Designing an antibody against a 4Fe-4S dicluster protein

How can an antibody grip a surface where cysteine-rich loops and short helices set nonpolar side chains beside charged ones? Covering nonpolar groups is generally favorable, but taking water away from a charge calls for a polar partner in return. This is the problem posed by a 4Fe-4S dicluster domain-containing protein from Balneolaceae.

The target sequence is: MALLITDDCINCGYCLVECPNQAIYEPDMEWSLAEGTRLKGRVMVGEGREINAKKFHPPLSKQYHFIVPEKCSECKGAYDMPQCAEVCPNPESLRTGRHSEKIIGLLLKQFHMNPDVNE

The starting antibody Fv is: VH: EVQLVESGGGLVQPGGSLRLSCAASGFDISYANMHWVRQAPGKGLEWVASIITEKSFTSYADSVKGRFTISADTSKNTAYLQMNSLRAEDTAVYYCARSVLVTRIYPGRPGPIDYWGQGTLVTVSS VL: DIQMTQSPSSLSASVGDRVTITCRASQSVSKYIAWYQQKPGKAPKLLIYSATILQSGVPSRFSGSRSGTDFTLTISSLQPEDFATYYCQQFVPKKMLWTFGQGTKVEIK

Co-folded model of the target and the binder:
């Protein structure tokens, strides 16, 4: 499971430009898989779900910045540490999700979204 | 032109209180982070406190946590440092400073301190 | 907390010399390093930020470099006006608990 932004977020926006896949959005913003990635067409997003990469979806929060789980690789394959966490002034704003994803799955996710991003 | 002017320094007894002011001009402190950095006589620089002004988010060095409070009044374009329970080791020149985003692209990466005030001397002595 | 260990504490050099000052972080600070110059009785002045980027108006004889957690400020040809104390600083945004190195006093022979 991707990283999660909590209600301790102060909405400073520092994390937005640090995400390699544009997985983080401002409050109340619609999102798509295609923004900030090479994903095109119909994309398998886990648990048998397919979604169109260019389709926009409702915001996951109206009050706080949010992470789209389908776009979050925890930076595996791109950086040693999650880049959003390295710039967050209030670390309580970021948590790991309830279910960890296997590292090989996170690496594939990052490869499919943005294979050339690295430190 | 960017200017930061500190005031409110002086002589105070241990256990006393003092409030420092930092009047800003040439920019709106609402869109900046404000900082206090001190320098004891003949010593190096020590970071004291910071505020993300727009969000009222504050951080403090361990040496002052619980005793000092940084704040800002955007209507006066002024930052403050309230210093309570002063100790001899708090004797220093206190600098007000600011930082802005590095790239000026919003939202952008946090920047370094790029402007400093002239400093105001605080002496804590019996 | 992130400690910044700066060396040397002081040095003497002649006009025209190449001067190197180093700063080591106790843990990763990414590129969030700045260098400041402070002349006696004056406030510090920003020279270098993001480890290698020269602040506007700073002479090109100043440069910064990074190798892991080791950071270097170099003055390629020391000038009489470069007499000052130099500080490195980490400005890592995480937790915003900032620290300075102890300083390096540069004296012109």
């Amino acid at each position: 499971m991707a990283l999660l932004i909590t209600d301790d977020c102060i909405n400073c926006g520092y994390c937005l430009v640090e995400c390699p896949n544009q997985a983080i959005y401002e409050p109340d913003m619609e999102w798509s898989l295609a923004e900030g990635t090479r994903l095109k067409g119909r994309v398998m997003v886990g648990e048998g779900r397919e979604i169109n990469a260019k389709k926009f979806h409702p915001p996951l929060s109206k009050q706080y910045h949010f992470i789209v789980p389908e776009k979050c690789s925890e930076c595996k394959g791109a950086y040693d540490m999650p880049q959003c966490a390295e710039v967050c002034p209030n670390p309580e704003s970021l948590r790991t999700g309830r279910h960890s994803e296997k590292i090989i799955g996170l690496l594939l996710k990052q490869f499919h979204m943005n294979p050339d991003v690295n430190e | 032109e960017v200017q930061l002017v500190e005031s409110g320094g002086g002589l105070v007894q241990p256990g006393g209180s003092l409030r420092l002011s930092c009047a800003a001009s040439g920019f709106d402190i609402s869109y900046a982070n404000m900082h206090w950095v001190r320098q004891a006589p003949g010593k190096g620089l020590e970071w004291v406190a910071s505020i993300i002004t727009e969000k009222s988010f504050t951080s403090y060095a361990d040496s002052v946590k619980g005793r000092f409070t940084i704040s800002a009044d955007t209507s006066k374009n002024t930052a403050y440092l309230q210093m309570n329970s002063l100790r001899a080791e708090d004797t220093a020149v206190y600098y007000c400073a600011r930082s802005v985003l590095v790239t000026r692209i919003y939202p952008g990466r946090p920047g370094p301190i790029d402007y400093w005030g002239q400093g105001t001397l605080v002496t804590v002595s019996s | 907390d992130i400690q910044m260990t700066q060396s040397p504490s002081s040095l003497s050099a002649s006009v025209g010399d190449r001067v190197t000052i180093t700063c080591r972080a106790s843990q990763s600070v990414s590129k969030y390093i700045a260098w400041y110059q402070q002349k006696p009785g004056k406030a510090p002045k920003l020279l270098i930020y993001s480890a290698t980027i020269l602040q506007s108006g700073v002479p090109s004889r100043f440069s910064g470099s990074r190798s892991g957690t080791d950071f270097t400020l170099t003055i390629s040809s020391l000038q009489p006006e470069d007499f000052a104390t130099y500080y490195c600083q980490q400005f890592v945004p995480k937790k915003m608990l900032w620290t300075f190195g102890q300083g390096t006093k540069v004296e012109i022979k």

All structures and outcomes here are computed predictions, with no binding measurements behind them. Antibody residues are marked HC (heavy chain) or LC (light chain), unmarked residues belong to the target, and numbering is sequential along each chain.

What does HC P110Q do, replacing a proline that rests against the target's Tyr14? It is predicted to weaken binding, so the starting design stays. The candidate has no reliable pose from which to read contacts, but flexible, polar glutamine may cover an aromatic ring less well than proline does.

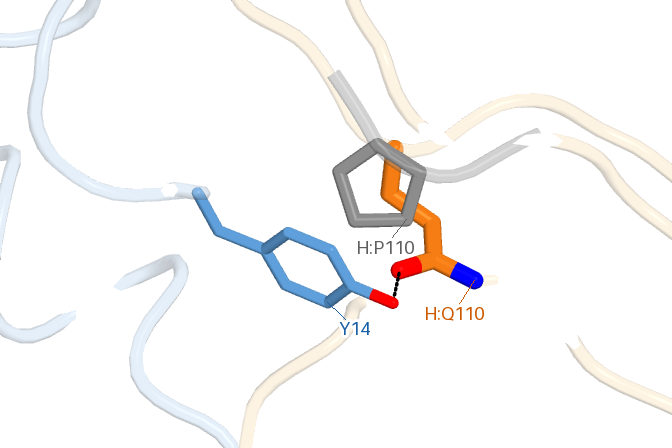
HC P110Q is shown beside Tyr14, with the old side chain gray, the new one orange and the target blue. Dashes in these pictures mark polar contacts in a single prediction; only those that persist from model to model count as bonds in the text.

What about HC Y106L + P110L, which puts leucine in place of that proline and of a tyrosine with no steady contact? This candidate scores far below the start, and its placement is uncertain. Both polar and nonpolar replacements have now lost ground, suggesting that proline's shape matters, although HC Y106L may contribute here.

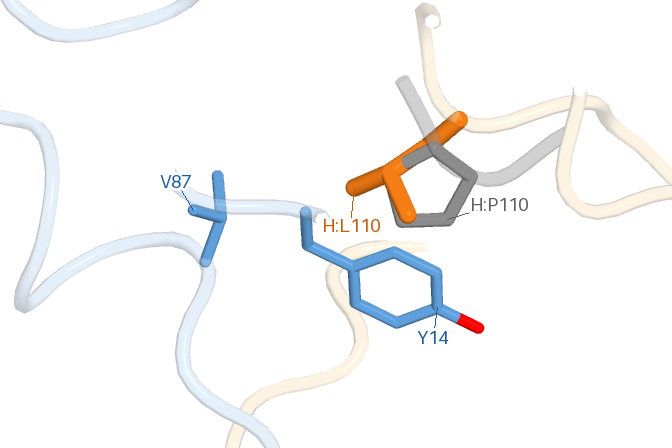
HC P110L is shown with target Tyr14 and Val87.

HC Pro107 touches Gly13 and Leu16, while LC Lys95 lies against Pro91. How does HC P107R + LC K95L fare? The pair is expected to reduce affinity sharply. No dependable complex emerges; losing proline might loosen the third HC loop, but the two effects cannot be separated.

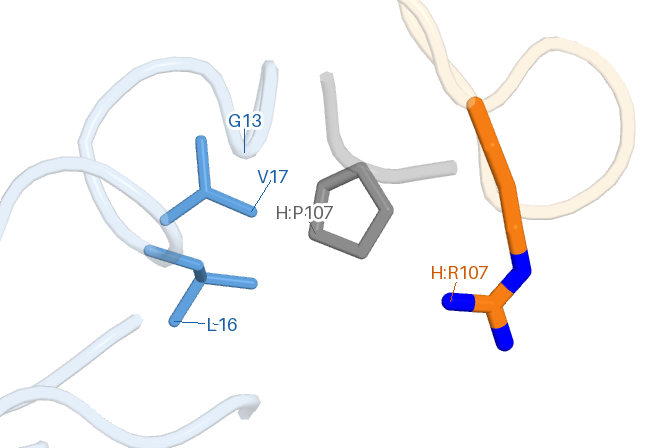
HC P107R is overlaid on the earlier pose, near target Gly13, Leu16 and Val17.

What follows from HC Y106F + LC P93K, changing the tyrosine without a steady partner and a proline that meets Val87? The candidate is predicted to bind much more weakly. Its geometry is unresolved, so the cost of a charge near nonpolar Val87 is only one possible explanation.

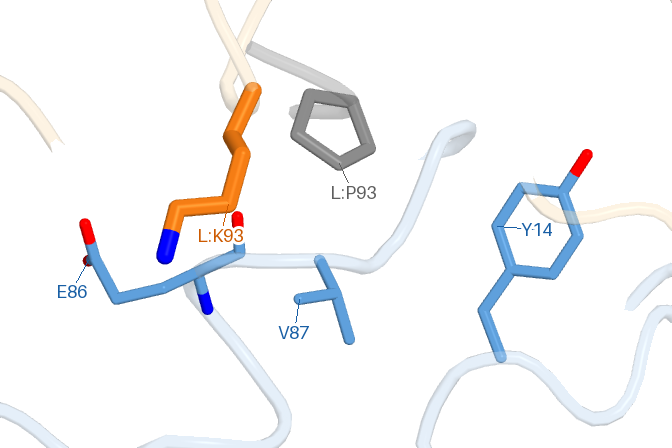
LC P93K is overlaid on the earlier pose, near target Tyr14, Glu86 and Val87.

HC Phe57 spans Ile10, Pro89 and Asn90. What is the effect of HC F57G? It is expected to hurt greatly, leaving the start as the best design so far. The antibody is no longer placed with confidence, plausibly because glycine removes a broad contact surface and frees the backbone.

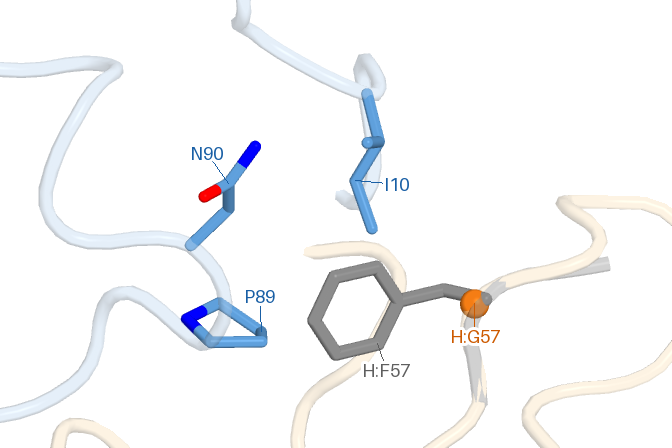
HC F57G is overlaid on the earlier pose, near target Ile10, Pro89 and Asn90.

HC Arg109 forms a salt bridge with Glu18, and LC Lys94 leans on Glu86. What happens with the aromatic pair HC R109Y + LC K94F? Predicted binding weakens greatly. There is no trustworthy pose, but removing two positive charges beside glutamates probably spoils an electrostatic match.

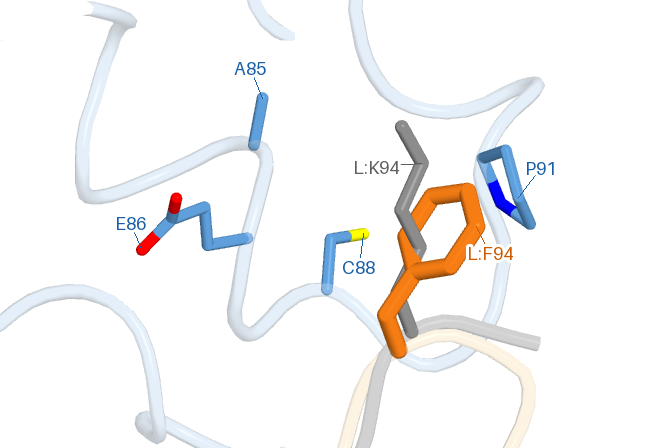
LC K94F is shown with target Ala85, Glu86, Cys88 and Pro91.

LC Val29, in the first LC loop, has no steady target contact. What does LC V29N bring? It is expected to enhance affinity greatly and becomes the best design so far. The asparagine only grazes Glu86, but the pose shifts: HC Leu101 now meets Cys12, HC Val102 meets Gly13, and HC Arg104 meets Tyr25. Meanwhile HC Ile52 leaves Tyr14 and Pro89, and HC Lys55 loses its hydrogen bond to the Asn11 backbone. The benefit seems indirect, arising from a better seating of the third HC loop.

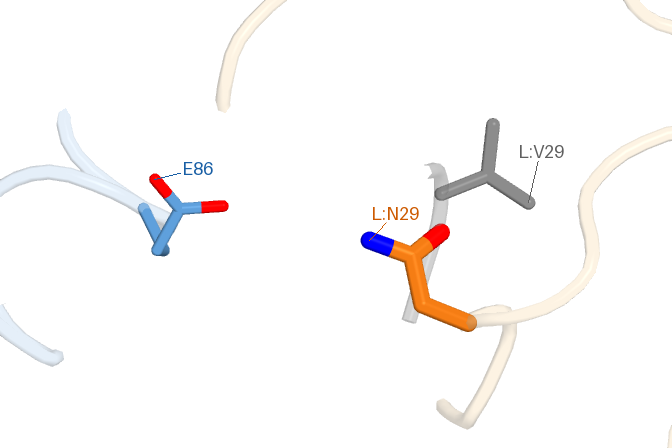
LC V29N is shown with target Glu86.

In this pose HC Arg104 lies against Tyr25 and hydrogen bonds to Gln22, to the Ile24 backbone and, through its own backbone, to Glu26. LC Met96 touches Pro89. How does HC R104L + LC M96V compare? It scores below the best design so far and is dropped. The valine still reaches Pro89, but the leucine finds no steady partner, and HC Phe57 loses Asn90. The missing arginine network is a likely cause, though neither substitution is tested alone.

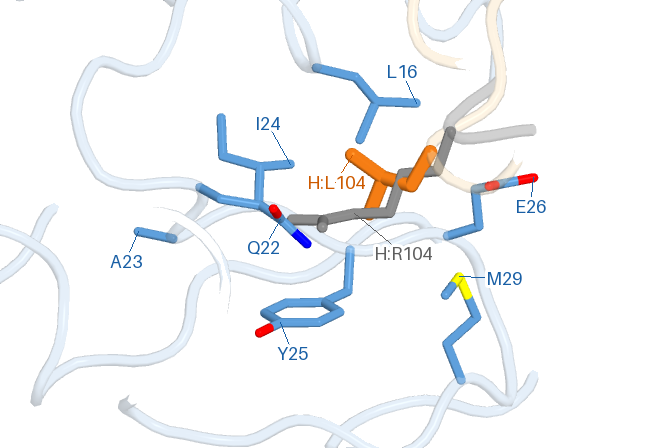
HC R104L is shown with target Leu16, Gln22, Ile24, Tyr25, Glu26 and Met29.

HC Asn33, in the first HC loop, hydrogen bonds to Tyr14. What comes of HC N33E? It is predicted to strengthen binding and is carried forward with LC V29N. Glutamate keeps the bond, perhaps as a stronger acceptor with better reach. Elsewhere, HC Val102 moves from Gly13 to Leu16, and LC Met96 leaves Pro89.

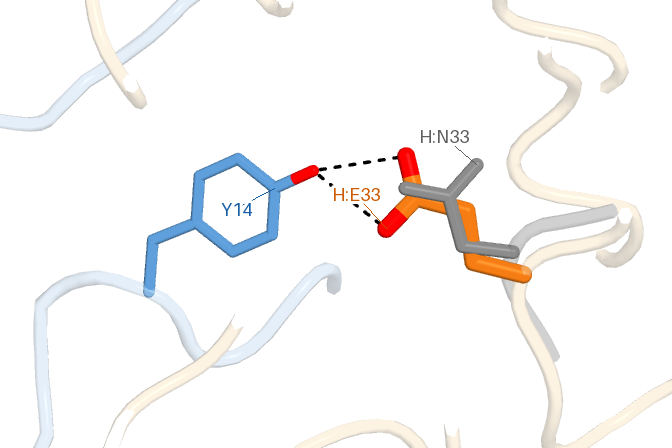
HC N33E is shown with target Tyr14.

LC Phe91 also sits against Tyr14. What if LC F91A shortens it? The candidate is predicted to bind more weakly and is set aside. Alanine makes no steady contact, and HC Arg104 loses Met29. HC Glu54 gains Ile10, and HC Lys55 gains Asp8 and the Asp7 backbone, but these apparently cannot replace the aromatic packing.

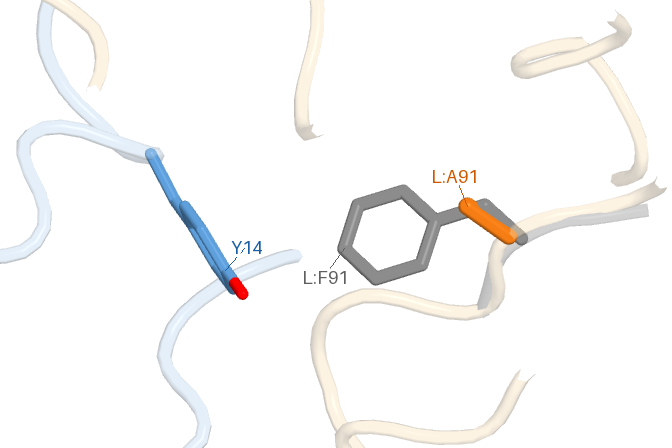
LC F91A is shown with target Tyr14.

How does LC Y32G play out, given that this tyrosine hydrogen bonds to Glu18? It is expected to reduce affinity and is not kept. Glycine offers the target no steady contact, although HC Lys55 again picks up Asp7 and Asp8. Depriving the Glu18 carboxylate of a donor probably outweighs those gains.

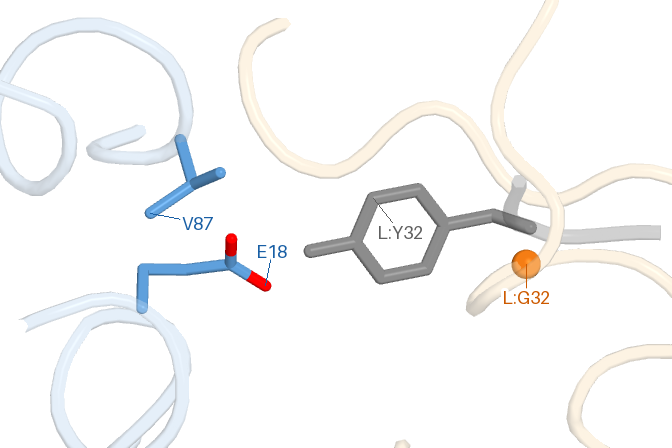
LC Y32G is shown with target Glu18 and Val87.

HC Glu54 only brushes Asn11. What does HC E54Y do? Predicted binding is essentially unchanged, so the glutamate stays. Tyrosine settles against Ile10 and Asn11, while HC Lys55 trades Ile10 for a hydrogen bond to the Asp7 backbone. The gains and the loss may simply cancel.

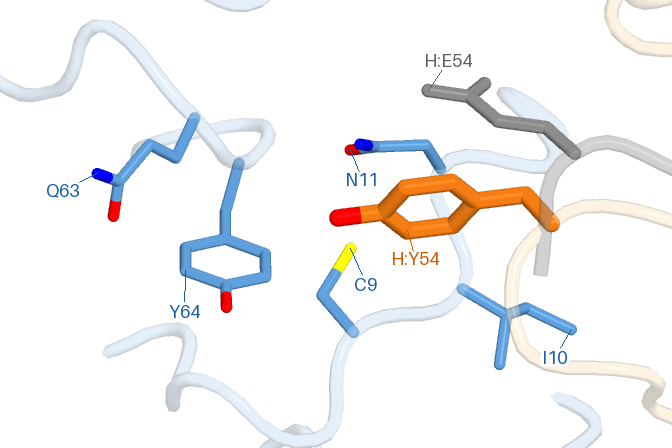
HC E54Y is shown with target Cys9, Ile10, Asn11, Gln63 and Tyr64.

HC Glu33 bonds to Tyr14, and HC Phe57 still covers Ile10, Pro89 and Asn90. Where does HC E33D + F57I land? It scores far below the best design so far. Aspartate has no steady contact, and isoleucine retains only Ile10. As the pose shifts, HC Ile52 and HC Lys55 lose Ile10 and HC Leu101 loses Cys12, though LC Met96 regains Pro89. Both replacements may be too short despite their similar chemistry, but their separate costs are unknown.

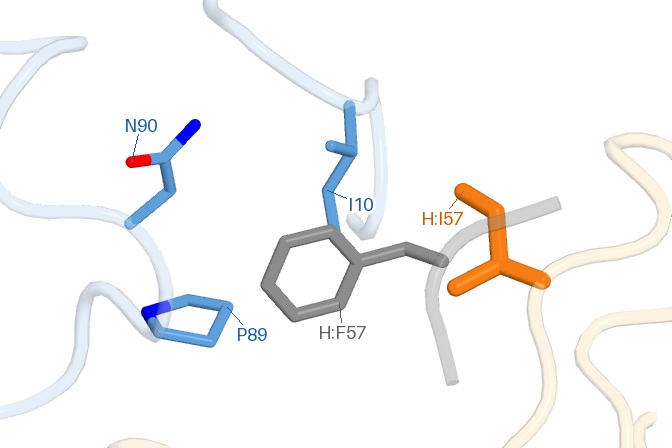
HC F57I is shown with target Ile10, Pro89 and Asn90.

HC Val102 touches Leu16, whereas LC Ile33 has no steady target contact. What results from HC V102P + LC I33F? The pair is expected to help and is kept. Proline rests on Gly13, while phenylalanine finds no steady target partner. HC Ile52 and HC Leu101 gain Tyr14, and HC Arg104 adds a hydrogen bond to the Gln22 backbone. Proline may stiffen its loop and phenylalanine may adjust packing inside the antibody, but neither can be credited alone.

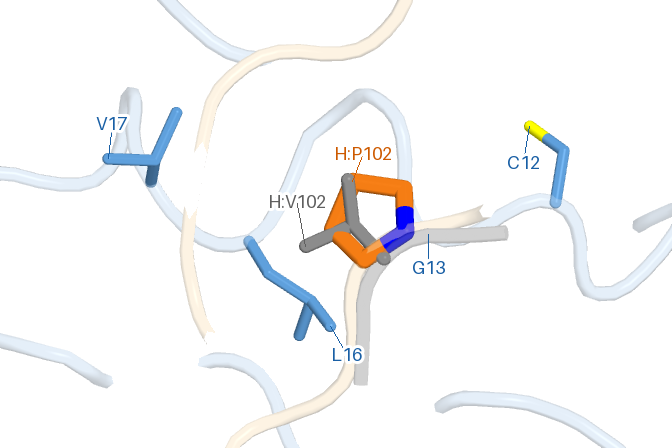
HC V102P is shown with target Cys12, Gly13, Leu16 and Val17.

The best design overall carries HC N33E + V102P and LC V29N + I33F. It has a confidently modelled interface and is predicted to bind far more tightly than the start.

Its sequence is: VH: EVQLVESGGGLVQPGGSLRLSCAASGFDISYAEMHWVRQAPGKGLEWVASIITEKSFTSYADSVKGRFTISADTSKNTAYLQMNSLRAEDTAVYYCARSVLPTRIYPGRPGPIDYWGQGTLVTVSS VL: DIQMTQSPSSLSASVGDRVTITCRASQSNSKYFAWYQQKPGKAPKLLIYSATILQSGVPSRFSGSRSGTDFTLTISSLQPEDFATYYCQQFVPKKMLWTFGQGTKVEIK

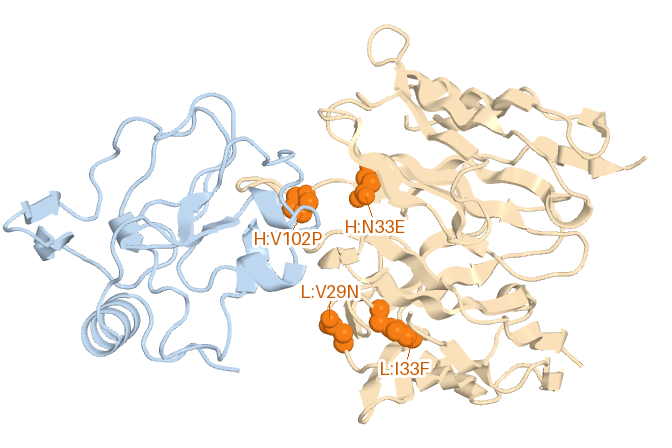
The final complex shows the target in pale blue, the antibody in pale orange and the side chains that differ from the start as orange spheres.

What, then, does this target want? The predictions favor surrounding Tyr14, with a hydrogen bond from HC Glu33 and nonpolar contact from HC Ile52, HC Leu101, HC Pro110, LC Phe91, LC Pro93 and LC Met96. They also favor a broad aromatic side chain, HC Phe57, across Ile10, Pro89 and Asn90.

Around that core, the predictions favor positive charges and hydrogen bond donors. HC Arg109 and LC Lys31 form salt bridges with Glu18, which also bonds to LC Tyr32. HC Arg104 engages the stretch from Gln22 to Glu26 and pairs with Glu35, despite the like charge of nearby Lys71. LC Asn29 appears to support this arrangement indirectly, and HC Pro102 with LC Phe33 is favored as a pair. The predictions argue against trimming the contacting aromatics or replacing HC Pro110 and, less directly, against removing the other interface prolines or the basic side chains. An added contact near Asn11 is not in itself expected to improve affinity.